# Designing a nanobody against flagellar FliJ

The target is the flagellar protein FliJ from a Myxococcales bacterium.

Target sequence: MKRFRFRLSALLQVKTRNRQEAEQAFAACQRELLAGLDALGRLDERLQKGFTVHDPQMQRTEEAYLGRLRVQRQDQAQKVAQLQKQLQQASGAMMQAKREEESVLSLRDKAQEQWRRDALKEAQSTLDDMGYRAGI

Starting nanobody, numbered sequentially along the chain: DVQLVESGGGLVQPGGSLRLSCAASESISSIKAMAWYRQGPGEQRELVAVILSSGSTNYADSVKGRFTISRDNAKNMVYLLMSNLRPEDTAVYYCNRFFEGPWGQGTQVTVSS

All structures and binding effects described here are computed, and none has been measured.

## 1. V50M/F98Q/F99Y

Binder Val50 touches target Leu37. Binder Phe98 rests against target Gln30, Leu33, Leu34, Leu37 and Leu87, and Phe99 against target Phe26, Leu87, Gln88 and Ser91. Once V50M/F98Q/F99Y is introduced, the nanobody is predicted to bind more weakly. The variant cannot be placed reliably on the target. Polar glutamine may suit the leucine patch poorly, but the three effects cannot be separated.

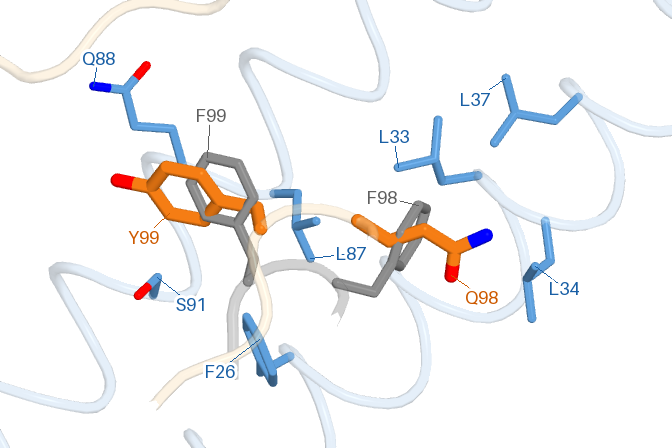
F98Q and F99Y near target Phe26, Leu33, Leu34 and Leu87, with old side chains gray, new ones orange and target residues blue. Dashes in these pictures mark polar contacts in a single prediction; the text goes by what most predictions agree on, which may be fewer bonds.

## 2. V50M/N58K/F99A

Alongside Val50 and Phe99, this variant changes binder Asn58, which touches target Leu37 and hydrogen-bonds to its backbone. Applied to the starting design, the replacements are predicted to disfavor binding. Again no dependable binding geometry emerges. Losing the Phe99 ring could contribute, as could either other change.

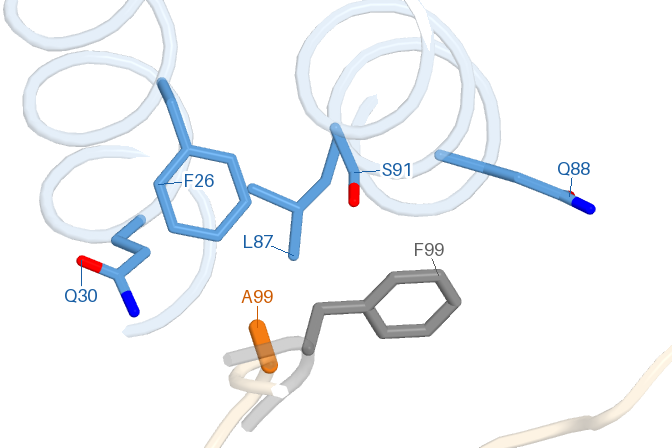
F99A beside target Phe26, Leu87, Gln88 and Ser91.

## 3. F98L

Binder Phe98, in CDR3, lies across the target's leucine patch and makes a backbone hydrogen bond to target Gln30. F98L improves predicted binding and becomes the working design. Leu98 keeps only the contacts with target Leu33 and Leu34, so a better fit of the smaller side chain may matter more than the extent of contact.

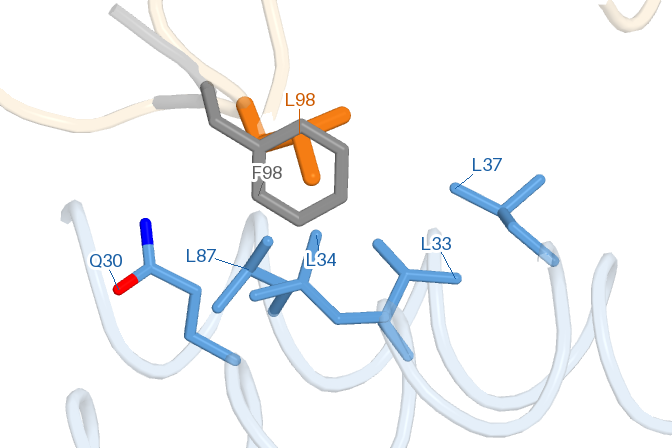
F98L among target Gln30, Leu33, Leu34, Leu37 and Leu87.

## 4. K32L

Binder Lys32, in CDR1, leans on target Leu34. Against the target, the K32L variant is predicted to perform far worse than the working design. Its placement is uncertain, so the cause is unclear. A hydrophobic neighbor alone does not make leucine a good substitute for lysine's long chain and charged tip.

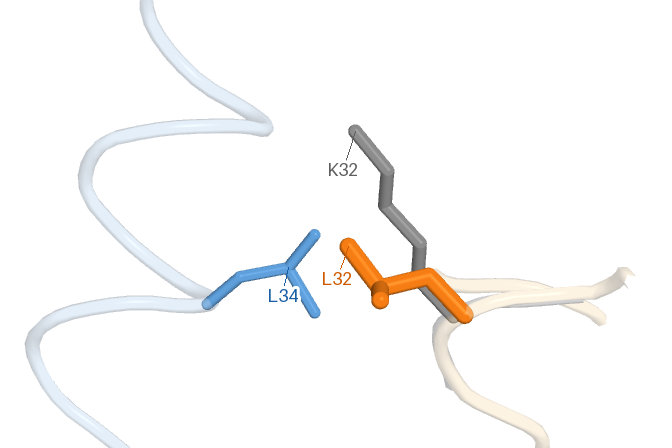
K32L next to target Leu34.

## 5. L98Y

Binder Leu98 contacts target Leu33 and Leu34. With L98Y, the nanobody becomes a much weaker binder in the model. No trustworthy complex is obtained. Tyrosine restores aromatic bulk and adds a hydroxyl, which is probably hard to accommodate among leucines.

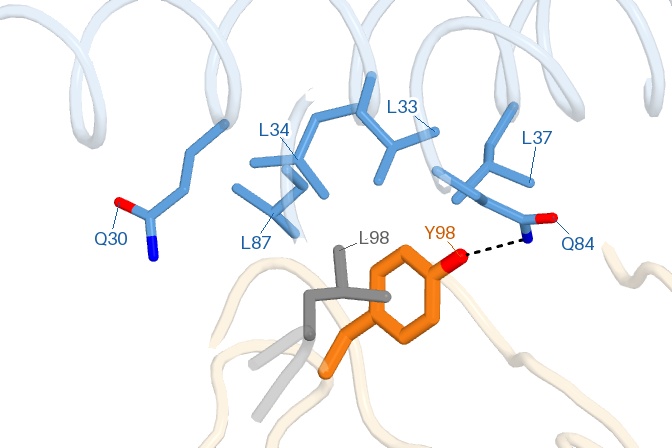
L98Y facing target Gln30, Leu33, Leu34, Leu37 and Leu87.

## 6. N58Y

Binder Asn58, in CDR2, sits against target Leu37. Applied to the working design, N58Y is predicted to favor binding, and it is carried forward. Tyr58 extends to target Leu40 and Val80 while keeping Leu37. Covering this nonpolar surface plausibly outweighs the loss of a backbone hydrogen bond between binder Phe99 and target Ser91.

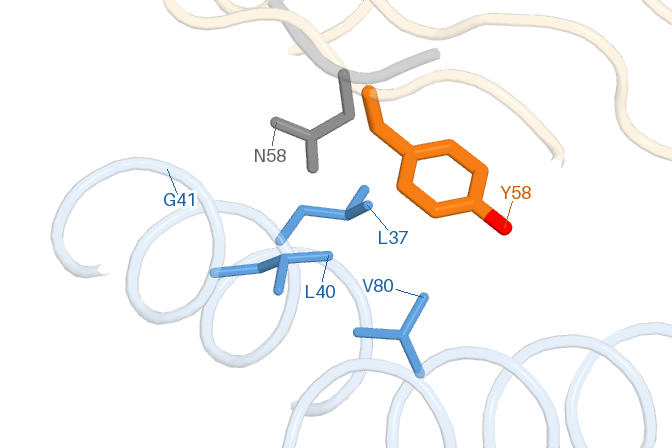
N58Y beside target Leu37, Leu40 and Val80.

## 7. E100L

Binder Glu100 only grazes target Phe26 and Gln30. E100L weakens predicted binding, so glutamate stays. Leu100 is just as marginal a contact, and may therefore trade a well-solvated charge for exposed hydrocarbon.

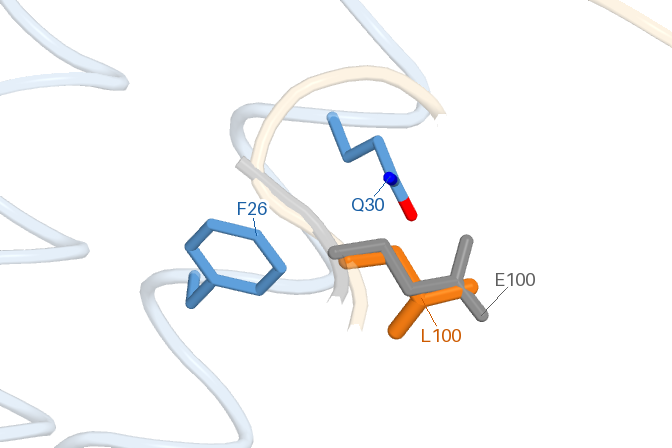
E100L near target Phe26 and Gln30.

## 8. G101P

Binder Gly101 has no lasting contact with the target. In the model, the G101P variant performs better than the working design and replaces it. Pro101 meets target Met94 and Met95, although binder Leu98 loses contact with target Leu33 and Leu34, and binder Phe99 with target Phe26. The gain may come from reaching the methionines or from removing a flexible glycine.

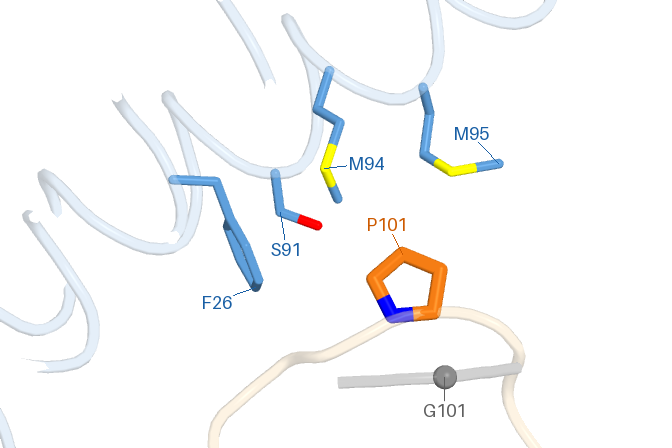
G101P near target Phe26, Ser91, Met94 and Met95.

## 9. Y58I

Binder Tyr58 now touches target Leu37, Leu40 and Val80 and hydrogen-bonds to target Gln84. Once Y58I is introduced, predicted binding is neither appreciably tighter nor weaker, and tyrosine is retained. Ile58 touches only Leu37, while binder Leu98 regains target Leu34. Nonpolar contact with Leu37 may thus matter more than tyrosine's reach or hydroxyl.

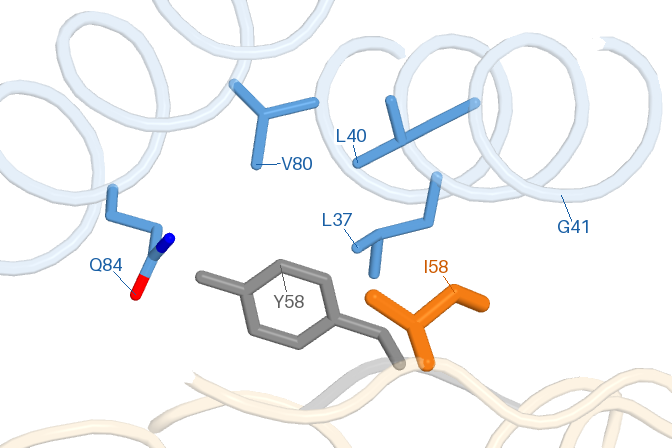
Y58I beside target Leu37, Leu40, Val80 and Gln84.

## 10. L98M

Binder Leu98 currently engages the target through a backbone hydrogen bond to Gln30. In the working design, L98M is expected to disfavor binding. Met98 keeps that bond and touches target Leu33, but binder Lys32 loses target Leu34, and binder Glu100 loses a hydrogen bond to Gln30. The longer, more flexible side chain may unsettle its neighbors.

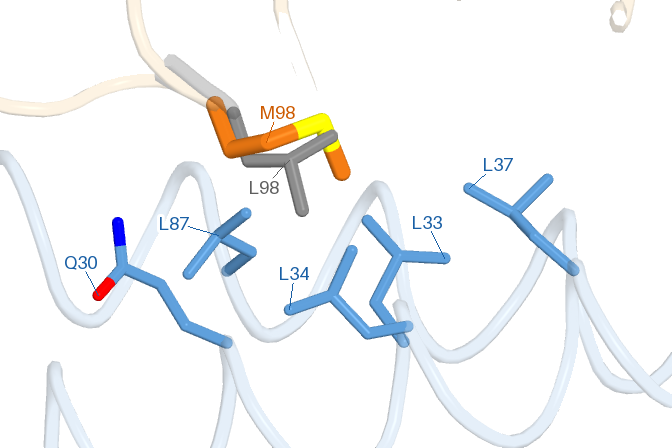
L98M among target Gln30, Leu33, Leu34 and Leu87.

## 11. P101E

Binder Pro101 lies against target Met94 and Met95. P101E has essentially no effect on predicted binding, and proline remains. Glu101 still reaches Met95, which suggests that the earlier gain depends on having a side chain here more than on proline's ring.

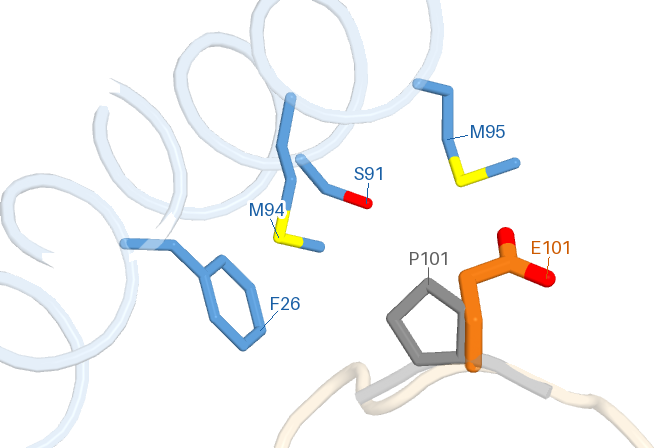
P101E near target Ser91, Met94 and Met95.

## 12. F99H

Binder Phe99 covers target Leu87, Gln88 and Ser91, and its backbone again hydrogen-bonds to Ser91. The F99H variant is predicted to perform on par with the working design and is not adopted. His99 preserves these contacts and adds a hydrogen bond to Ser91, while binder Leu98 regains target Leu33. A more polar flat ring appears to serve equally well.

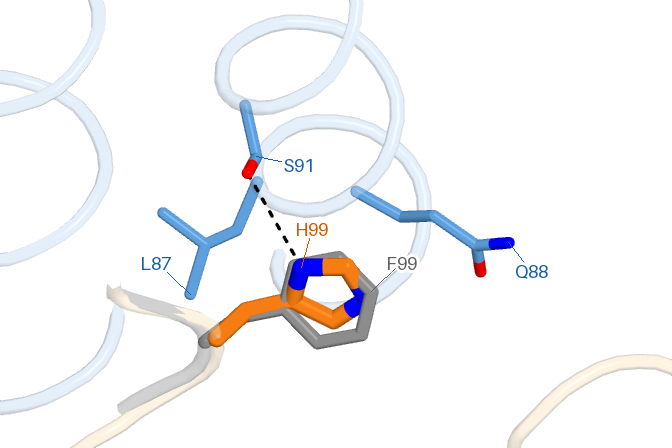
F99H against target Leu87, Gln88 and Ser91.

## 13. F99I

Isoleucine next replaces the binder's Phe99 ring, which spans target Leu87, Gln88 and Ser91. With F99I, the nanobody becomes a weaker binder in the model. Ile99 keeps the backbone bond but no longer nestles against Ser91. Binder Leu98 regains target Leu34, while binder Glu100 loses its bond to target Gln30. A branched side chain seems to cover this surface less well than a ring.

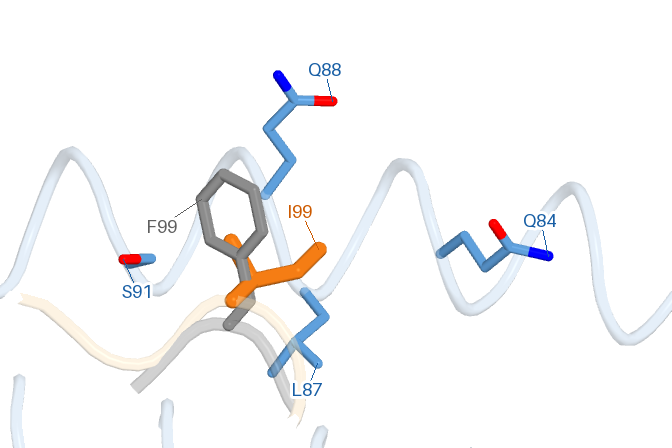
F99I near target Gln84, Leu87, Gln88 and Ser91.

## 14. A33T/V50L/E100L

Binder Ala33 brushes target Leu34, and binder Val50 contacts target Leu37. Binder Glu100 now rests on target Phe26 and hydrogen-bonds to target Gln30. Applied together, A33T/V50L/E100L is predicted to favor binding, giving a new working design.

Each new residue keeps its predecessor's nonpolar contact, although the Glu100 hydrogen bond disappears. Elsewhere, binder Asp61 and Lys64 regain salt bridges to target Arg73 and Asp44, respectively. Binder Leu98 settles against target Gln30, and binder Leu52 leaves target Asp38. The whole nanobody may sit slightly differently, but this variant alone cannot assign the credit.

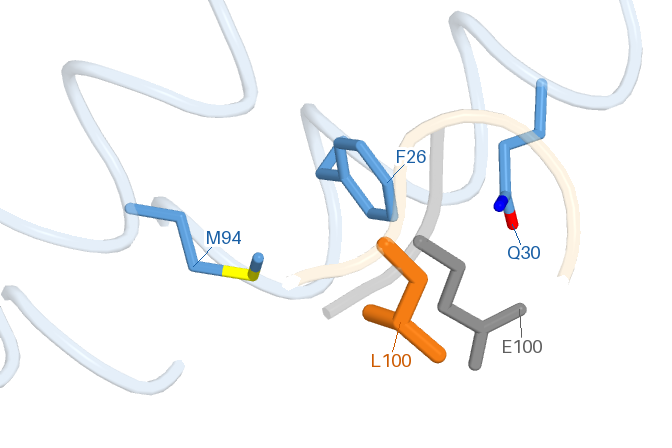
E100L near target Phe26, Gln30 and Met94.

## 15. F99L

Binder Phe99 still lies over target Leu87, Gln88 and Ser91. F99L greatly weakens predicted binding. Leu99 retains only Leu87 and the backbone bond to Ser91. Together with the isoleucine and histidine results, this suggests that a flat shape counts for more than hydrophobicity here.

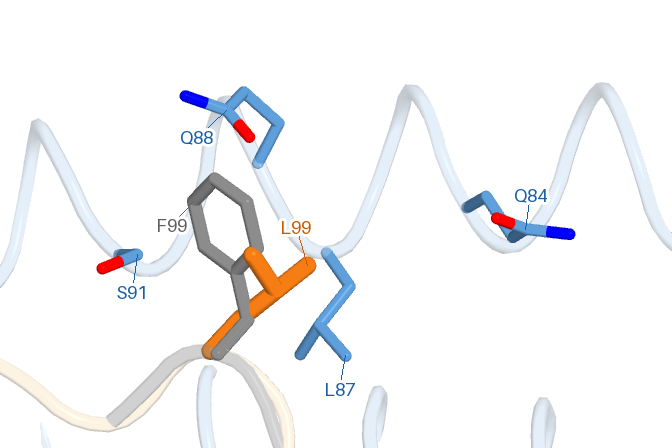
F99L near target Gln84, Leu87, Gln88 and Ser91.

## 16. L98W

Binder Leu98 now touches target Gln30, Leu33 and Leu34, with a backbone bond to Gln30. The L98W variant is predicted to perform far worse than the working design. Trp98 additionally reaches target Leu87, but the backbone bonds from binder residues 97 and 98 to Gln30 are lost, as is the packing of binder Phe99 against target Ser91. The large indole probably pushes CDR3 out of position.

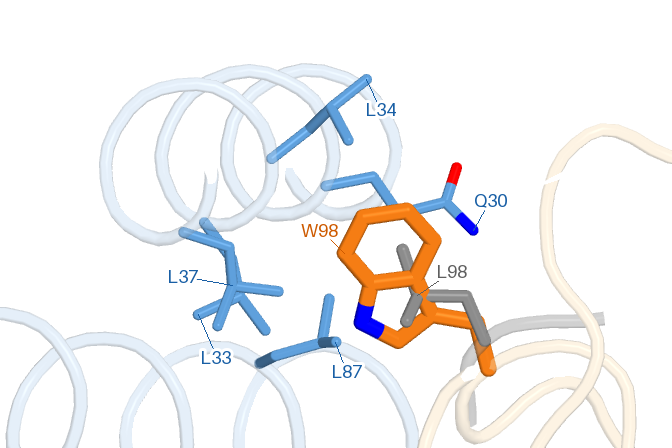
L98W among target Gln30, Leu33, Leu34 and Leu87.

## 17. Y58E

Binder Tyr58 at this stage contacts only target Leu37. Once Y58E is introduced, the nanobody is expected to bind much more weakly. The model finds no convincing arrangement for the complex. A carboxylate would be costly to bury against leucine, and nearby target Asp38 might repel it.

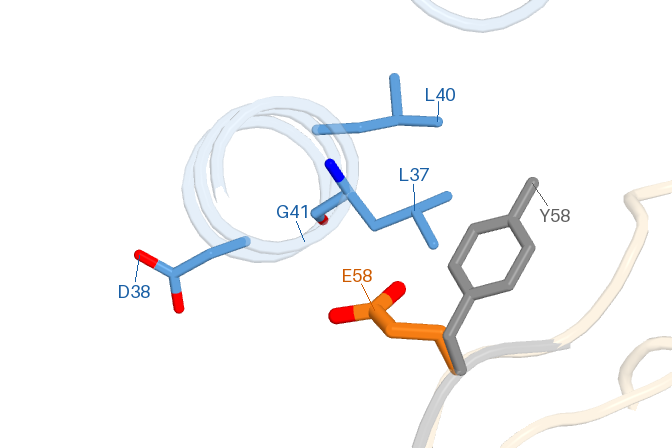
Y58E, overlaid on the working design's pose, near target Leu37, Asp38 and Leu40.

## 18. L100E

Binder Leu100 rests on target Phe26. Applied to the working design, L100E is predicted to disfavor binding, so leucine stays. Glu100 also touches Phe26, but binder Arg97 loses its backbone bond to target Gln30. Leucine therefore helps here, although it hurt in variant 7. The intervening replacements may have brought this position close enough to Phe26 for a nonpolar side chain to pay off.

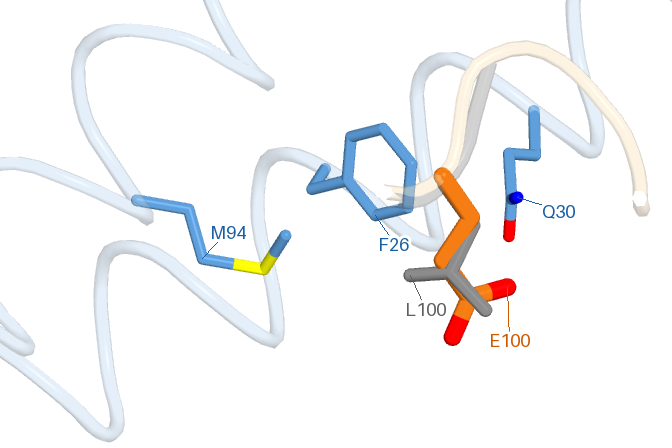
L100E near target Phe26, Gln30 and Met94.

## What the target wants

The best design is variant 14, which carries A33T/V50L/N58Y/F98L/E100L/G101P. It is predicted to bind far better than the starting nanobody, with moderate confidence in the modeled interface.

Final sequence: DVQLVESGGGLVQPGGSLRLSCAASESISSIKTMAWYRQGPGEQRELVALILSSGSTYYADSVKGRFTISRDNAKNMVYLLMSNLRPEDTAVYYCNRLFLPPWGQGTQVTVSS

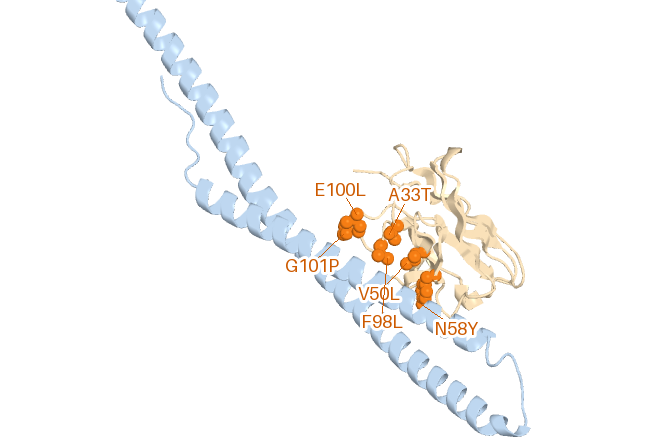
The final complex, with the target pale blue, the binder pale orange and side chains that differ from the start as orange spheres.

The predictions favor a binder that covers the target's helical, largely nonpolar surface with closely fitting side chains. In CDR3, position 98 prefers leucine against target Gln30, Leu33 and Leu34, and position 99 a flat ring, phenylalanine or histidine, over target Leu87, Gln88 and Ser91. Leucine at 100 suits target Phe26 once the other replacements are present. Proline or glutamate at 101 reaches target Met95.

In CDR2, tyrosine or isoleucine at 58 covers target Leu37. Binder Leu50 shares that contact, although neither it nor Thr33 is tested alone. In the framework, Leu47 touches target Gln84, and Asp61 and Lys64 pair with target Arg73 and Asp44, but their importance is untested.

The predictions argue against aromatic residues or methionine at binder position 98, leucine or isoleucine at 99, glutamate at 58 and leucine in place of Lys32. They also favor preserving the CDR3 backbone hydrogen bonds to target Gln30 over gaining contact through bulk.